# Fitting a nanobody to a PEGA domain

How does a binder settle onto hydrophobic side chains when they lie among charged ones? This site on a PEGA domain protein from Calidithermus posed that problem, with leucine, phenylalanine and tryptophan sharing its strands and loops with arginine, lysine and glutamate. All structures and outcomes here came from a prediction model, and real binding may differ.

Target sequence: MKRQPWFVLPVVFLLSLAGCAPTTRAPAAEPPSNPPPSFRLHVTNLCSFSVRVYLDGVARGSVTPNRSLRLEGITPGEHTLLAEGLGAGQGQRLERKWLFDQDREWTLCAR

Starting nanobody: DVQLQASGGGSVQAGGSLRLSCVASQNLGFIVFVGWYRQVPGSQRERVALIRSGRTEYAGSVEGRFTISRDNAKNSIYLQMNNLKPEDSAVYYCRALIDGDYWGQGTQVTVSS

The predicted pose of the binder on its target:
């Protein structure tokens, strides 16, 4: 009765190739281009209470009265901003959807 | 986004009353002030009534006759106008200063003698 020998050499043969060297697909070596544009948002809080600022649902920081917060690295396109009052401002909310094709400013409790 | 919709204008005889409403498209947080203005064609838009920091301010010509109020639960600002006079005839605009300056589209008030 014969063994089941092999199974077949192919198996080993194929493996010898470190062809699996994950040549890291690497890095999309697409032609290098200029760095993609990114924009800033300068948030100024003129309210009497502190404010938490969200970009696309992610908290980016808080800003005390008469201070500013700068958000950087905003990709081109539409983004949703949310300002949420803290402390004495609890329950205050303001939402904006803006197209970022330039740096922008946002003044809370405008004058 | 904040949009203001004014309504409640119409025609009324002198001595009559009207109530204007202004509905915001979202809860109004971060308010510096809200109020009502009016304009007669060919004239400057004039302030009628404001709410600022919980205090009311009125033009002298309407004090004692008009009442501004706000209902936060309804996102609404009201102007109760009593004892109307022909000189109250104008387009009435609501305004909110928040992170910017927002205006309603206006509602016509006409008071006939």
């Amino acid at each position: 009765m014969k063994r089941q020998p092999w199974f077949v050499l192919p198996v080993v043969f194929l493996l010898s190739l470190a062809g699996c060297a994950p040549t890291t697909r690497a890095p999309a070596a697409e032609p290098p281009s200029n760095p993609p544009p990114s924009f800033r948002l300068h948030v100024t809080n003129l309210c009497s209470f502190s404010v938490r600022v969200y970009l696309d649902g992610v908290a980016r920081g808080s800003v005390t009265p008469n201070r500013s917060l700068r958000l950087e690295g905003i990709t081109p396109g539409e983004h949703t901003l949310l300002a949420e009052g803290l402390g004495a401002g609890q329950g205050q909310r303001l939402e904006r959807k803006w197209l970022f094709d330039q740096d922008r400013e946002w003044t809370l409790c405008a004058r | 986004d904040v949009q203001l919709q004014a309504s409640g204008g119409g025609s009324v005889q002198a001595g009559g009353s009207l109530r204007l409403s202004c509905v915001a498209s979202q809860n109004l947080g971060f308010i510096v002030f809200v109020g009502w203005y009016r304009q007669v064609p060919g004239s400057q838009r004039e302030r009628v009534a404001l709410i600022r920091s919980g205090r009311t301010e009125y033009a002298g010509s309407v004090e004692g006759r008009f009442t501004i109020s706000r209902d936060n639960a309804k996102n609404s600002i009201y102007l109760q106008m009593n004892n109307l006079k022909p000189e109250d005839s104008a387009v009435y605009y609501c305004r909110a200063l928040i992170d910017g300056d927002y205006w309603g589209q206006g509602t016509q008030v006409t008071v006939s003698s």

Numbering runs sequentially along each chain and follows no antibody scheme. The nanobody initially met the target through Phe30 and Val32 in its first binding loop, CDR1, and Leu97, Ile98 and Asp99 in CDR3. A script chose the substitutions and applied them to the current lead, the best design so far.

## Q26I/F30V

The first design changed two CDR1 residues. Gln26 only grazed target Glu95 and Arg96, while Phe30 nestled among target residues including Cys47, Phe49, Val51, Leu94 and Cys109. Computed binding fell sharply, and no reliable complex emerged. Valine was probably too small to replace the ring, although Q26I may have contributed.

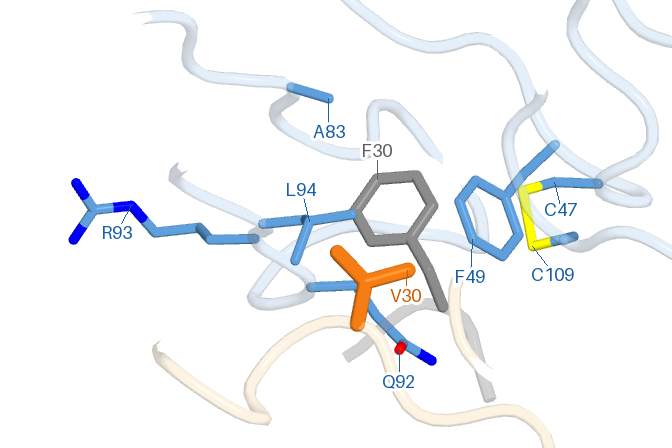
F30V near target Cys47, Phe49, Leu94 and Cys109, with the old side chain gray, the new one orange and target residues blue. The close-ups each come from a single predicted structure, whose polar contacts are dashed; a bond that most other predictions lack is treated as absent in the text.

## I98D

In CDR3, Ile98 rested against target Leu94 and shared a backbone hydrogen bond with target Ala110. Aspartate here was predicted to impair binding severely. It kept neither interaction, and neighboring Asp99 lost its hold on target Leu94 and Trp106. New CDR1 contacts did not compensate. A carboxylate was probably a poor partner for the leucine surface.

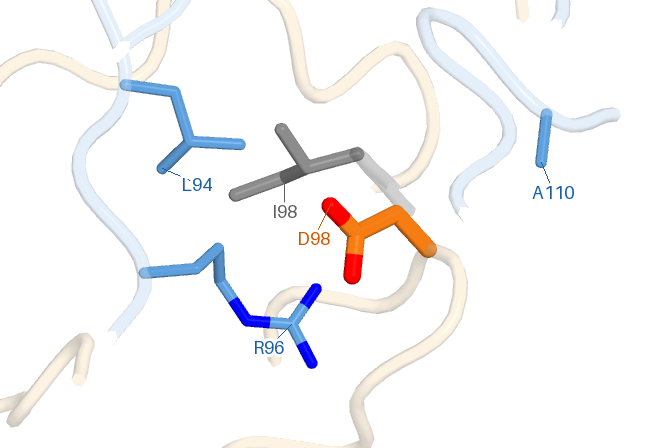
I98D with target Leu94, Arg96 and Ala110.

## G29M

Methionine replaced CDR1's Gly29, which lightly touched target Gln92 and Arg93. Computed binding went down. Despite its length, methionine only skimmed those residues and target Leu94, so the loop may have given up glycine's backbone freedom for little return.

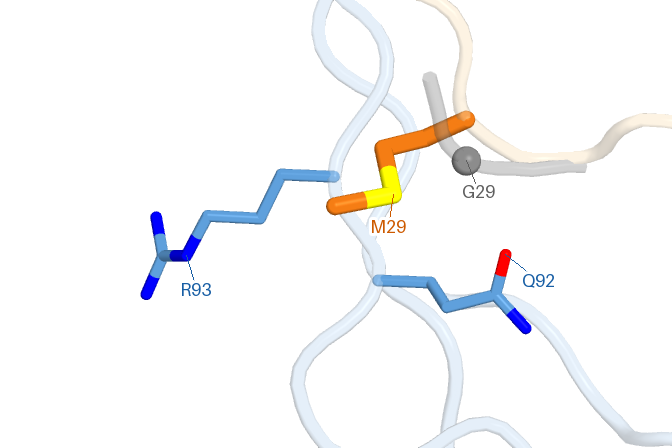
G29M beside target Gln92 and Arg93.

## S53D/L97D

Aspartates replaced Ser53 in CDR2, which had no consistent target contact, and Leu97 in CDR3, which lay against target Ala110 and Arg111. Computed binding dropped steeply, leaving the nanobody's placement uncertain. Lost leucine packing was a plausible cause, but neither substitution was tested alone.

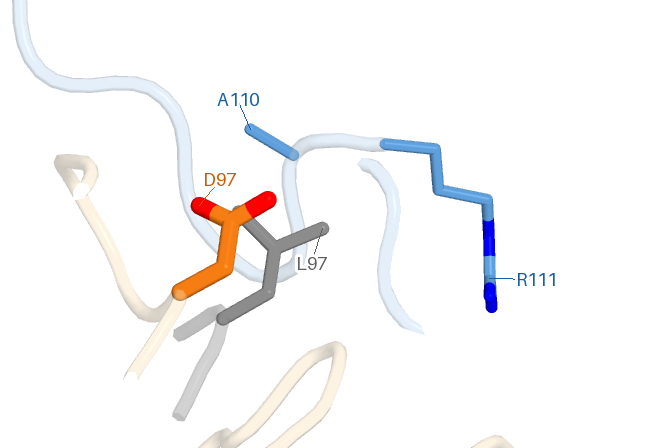
L97D with target Ala110 and Arg111.

## I98V/D99I

This design shortened Ile98, the CDR3 partner of target Leu94, and made Asp99 hydrophobic. That aspartate contacted target Leu94, formed a salt bridge with Arg96 and hydrogen-bonded to Trp106. The pair was predicted to impair binding greatly, and gave no dependable bound structure. Isoleucine's side chain cannot make either polar interaction, which may explain part of the loss.

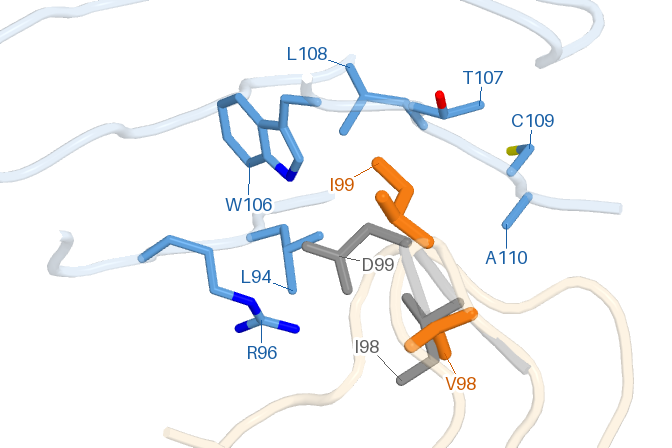
I98V/D99I overlaid on the earlier design's pose, near target Leu94, Arg96, Trp106 and Ala110.

## V32I

CDR1's Val32, which sat against target Cys109 and Ala110, grew by one carbon. Computed binding declined. Ile32 kept both contacts, but binder Leu97 lost its packing against target Ala110 and Arg111, and binder Ile98 lost its backbone bond to Ala110. The extra bulk apparently disturbed the adjacent CDR3 loop.

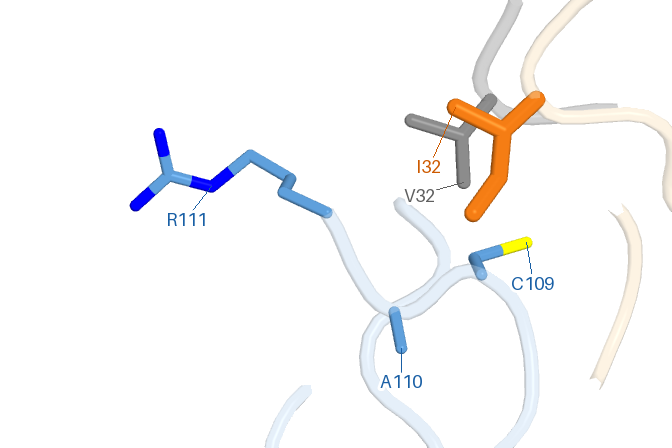
V32I with target Cys109, Ala110 and Arg111.

## D99W

Here Asp99 alone changed, putting tryptophan at the CDR3 position that engaged target Leu94, Arg96 and Trp106. Computed binding went far down, and the nanobody could not be placed with confidence. A large neutral ring probably suited this spot poorly because it could not pair with the arginine's charge as aspartate had.

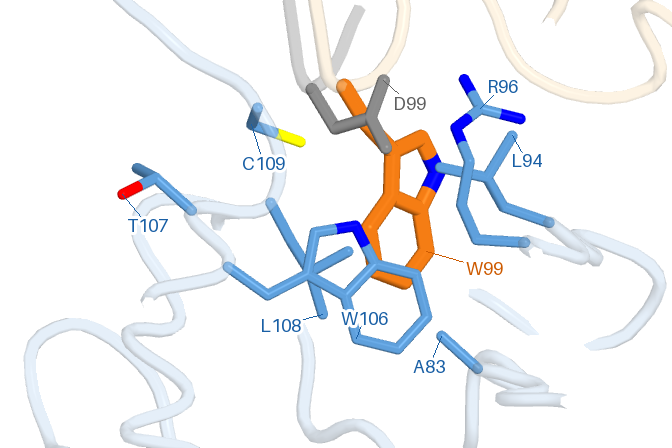
D99W superimposed on the earlier design's pose, among target Leu94, Arg96, Trp106 and Leu108.

## Y102Q

Glutamine replaced Tyr102, which lay at the end of CDR3 and only brushed target Arg96. The substitution was predicted to impair binding heavily, with no trustworthy complex to inspect. So faint a contact did not explain the loss, though the ring may have supported the loop's shape.

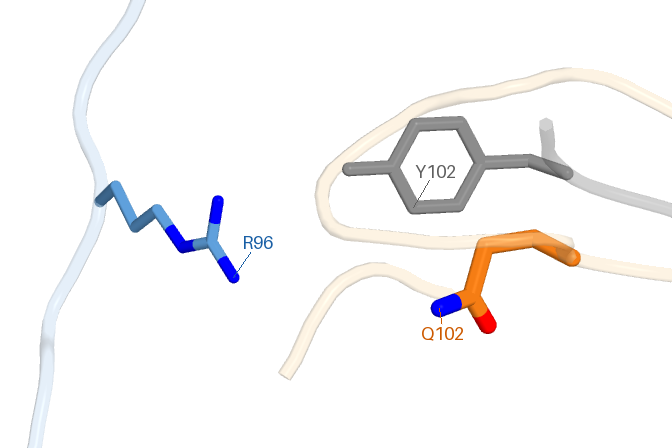
Y102Q beside target Arg96.

## I98L/Y102R

Two CDR3 residues changed together: Ile98, against target Leu94, became its isomer leucine, and Tyr102, near target Arg96, became arginine. Computed binding fell a long way, and the bound arrangement was unresolved. Altered branching or repulsion between arginines could have been responsible.

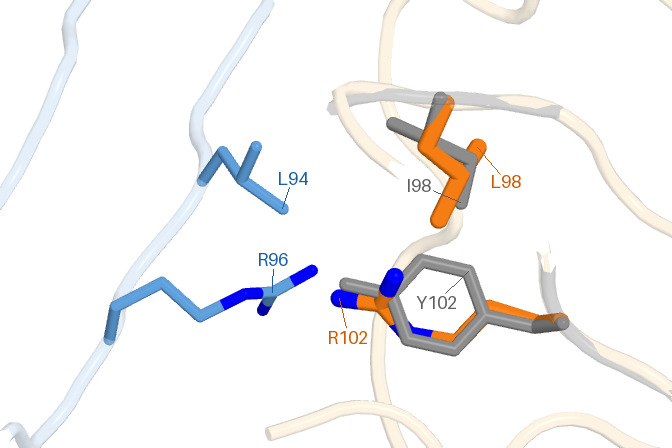
I98L/Y102R laid over the earlier design's pose, with target Leu94 and Arg96.

## G100Q

Gly100 in CDR3 made only a glancing contact with target Ala110. Glutamine in its place was predicted to improve binding, and this design replaced the starting nanobody as the current lead.

Gln100 itself hardly touched target Arg96, and the gains appeared elsewhere. Binder Asp1 formed a salt bridge with Arg96, binder Gln26 hydrogen-bonded to the backbone of target Glu95, and binder Gly29 made a backbone bond with target Arg93. Binder Leu97 lost its packing against Ala110. Glutamine may have restricted CDR3 and shifted how the whole nanobody sat.

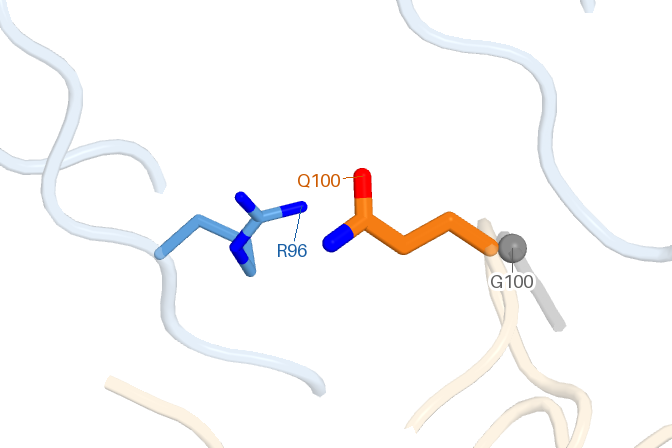
G100Q with target Arg96.

## Y102R

In the current lead, now carrying G100Q, CDR3's Tyr102 hydrogen-bonded to target Arg96. Changing it to arginine sent computed binding sharply down, with no convincing placement on the target. This time the substitution stood alone, supporting the idea that a positive charge near Arg96, loss of the ring, or both were costly.

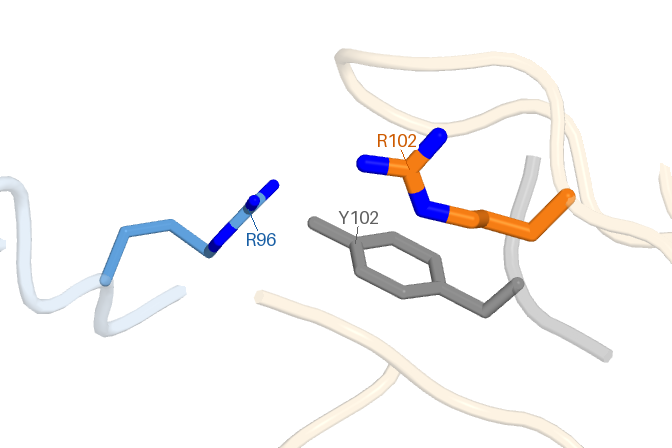
Y102R next to target Arg96.

## G29Y

Tyrosine replaced Gly29, whose backbone now linked CDR1 to that of target Arg93. This was predicted to impair binding severely. The ring leaned on target Gln92, but the backbone bond disappeared and binder Phe30 lost contact with target Glu84. A bulky side chain probably hindered the loop's close approach.

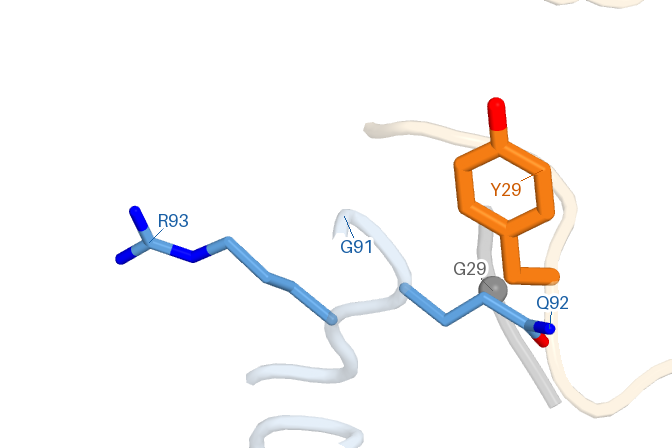
G29Y with target Gly91, Gln92 and Arg93.

## V32T/L97R

Two hydrophobic residues became polar: CDR1's Val32, against target Cys109 and Ala110, and CDR3's Leu97, against target Arg111. Computed binding went up, and both substitutions joined G100Q in the current lead.

Thr32 touched target Ala110 and hydrogen-bonded to its backbone. Arg97 lay along target Ala110 and Arg111 and bonded to the latter's backbone, while binder Phe30 gained contact with target Gly85. Both new side chains seemed to combine packing with hydrogen bonding at the target's chain end, though their separate contributions remained unknown.

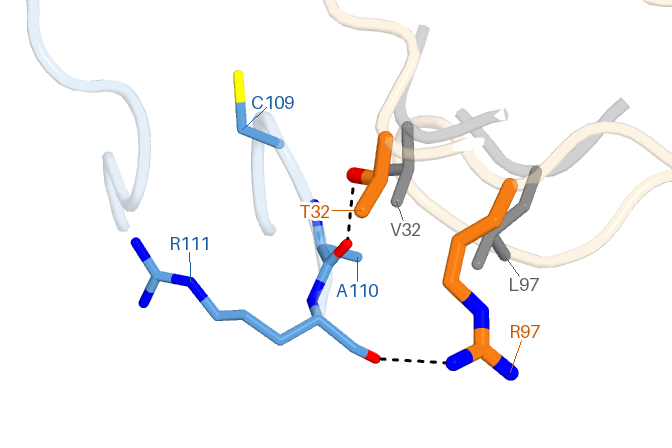
V32T/L97R with target Cys109, Ala110 and Arg111.

## Y102Q in a different background

Glutamine again replaced CDR3's Tyr102, this time a hydrogen-bond partner of target Arg96. Computed binding decreased. Gln102 preserved that bond, and binder Val2 and Gln100 gained packing against Arg96. However, binder Phe30 lost target Gly85 and binder Ile98 lost target Leu94, suggesting that tyrosine helped position other residues.

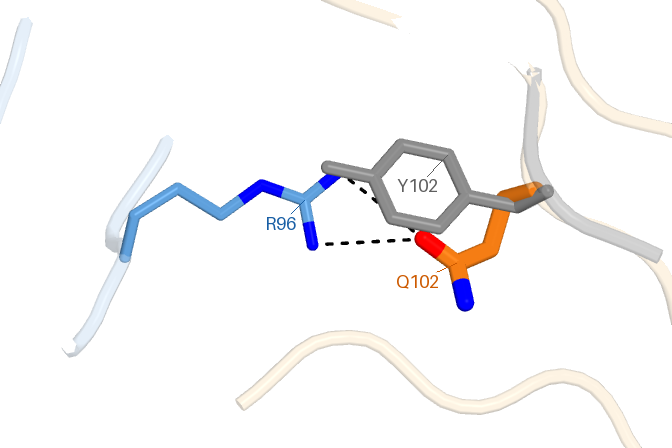
Y102Q and target Arg96.

## G29L/I98V

This design enlarged CDR1's Gly29, bonded to the backbone of target Arg93, and trimmed CDR3's Ile98, which met target Leu94 and Ala110. The combination was predicted to impair binding greatly, and no well-defined complex resulted. Crowding in one loop and reduced packing in the other were both plausible causes.

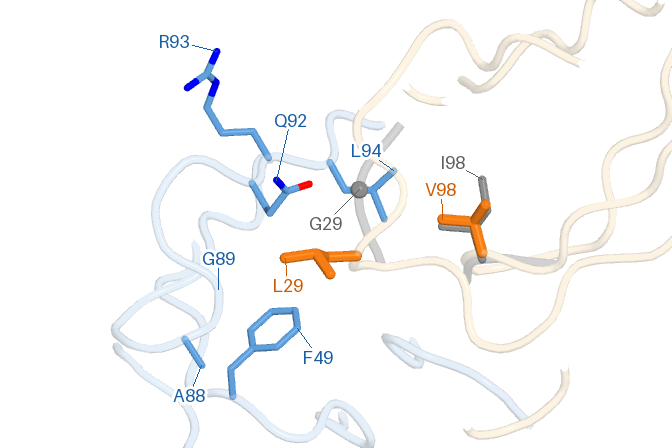
G29L/I98V near target Phe49, Gln92, Arg93 and Leu94.

## D99E

Glutamate lengthened CDR3's Asp99, the partner of target Leu94, Arg96 and Trp106, by one methylene group. Computed binding dropped steeply. Glu99 retained the Arg96 salt bridge but left Leu94 and Trp106 for target Trp98, and CDR1's backbone hydrogen bonds rearranged. Charge alone appeared insufficient without aspartate's shorter reach.

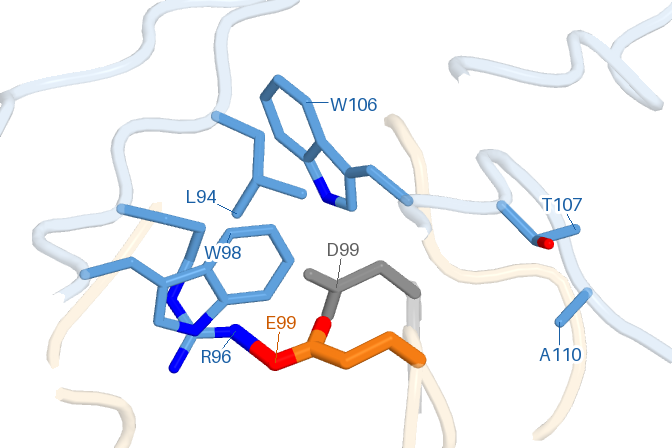
D99E among target Leu94, Arg96, Trp98 and Trp106.

## D99Q/Q100Y

In CDR3, glutamine replaced Asp99, which bonded to target Arg96 and Trp106, and tyrosine replaced Gln100, which grazed target Arg96 and Ala110. Computed binding went far down, with no reliable bound structure. Removing the salt bridge was a likely cause, but the tyrosine's role could not be separated.

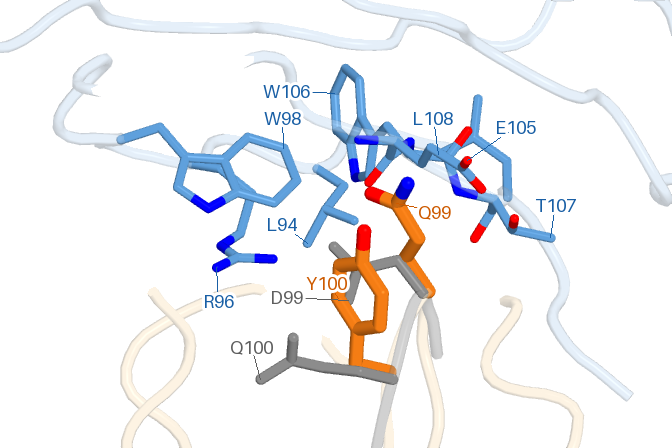
D99Q/Q100Y overlaid on the earlier design's pose, with target Leu94, Arg96, Trp98 and Trp106.

## What this target wants from a binder

The best design carried V32T/L97R/G100Q. Its computed binding was far better than the starting nanobody's, and its interface was predicted with confidence.

Final sequence: DVQLQASGGGSVQAGGSLRLSCVASQNLGFITFVGWYRQVPGSQRERVALIRSGRTEYAGSVEGRFTISRDNAKNSIYLQMNNLKPEDSAVYYCRARIDQDYWGQGTQVTVSS

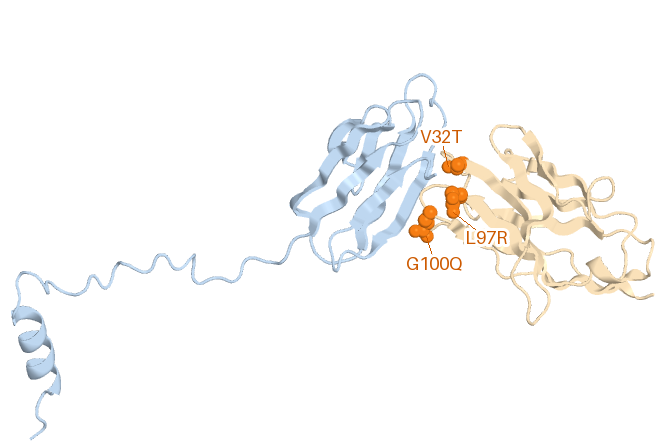
The whole final complex, with the target pale blue, the binder pale orange and the side chains that differ from the start as orange spheres.

The predictions favored a hydrophobic center with closely fitted polar contacts around it. Binder Phe30 occupied the patch around target Cys47, Phe49 and Leu94, although it was never changed alone. Binder Ile98 covered Leu94 and bonded to the backbone of target Ala110. Position 99 called for a short acid, as only aspartate was seen to engage both target Arg96 and Trp106.

Around that center, the predictions favored hydrogen bonds to the target's backbone, supplied by binder Gln26, Gly29 and the Thr32/Arg97 pair. Binder Asp1 and Tyr102 gave target Arg96 further partners, and glutamine was preferred to glycine at position 100, probably for an indirect reason.

The predicted liabilities in the binder were bulky side chains at 29, a larger hydrophobic residue at 32, an acid at 98, and every tested replacement of Asp99 or Tyr102. Even a single added carbon lowered computed binding at positions 32 and 99, and both times contacts were lost in the other loop, so each substitution was best judged across the whole interface.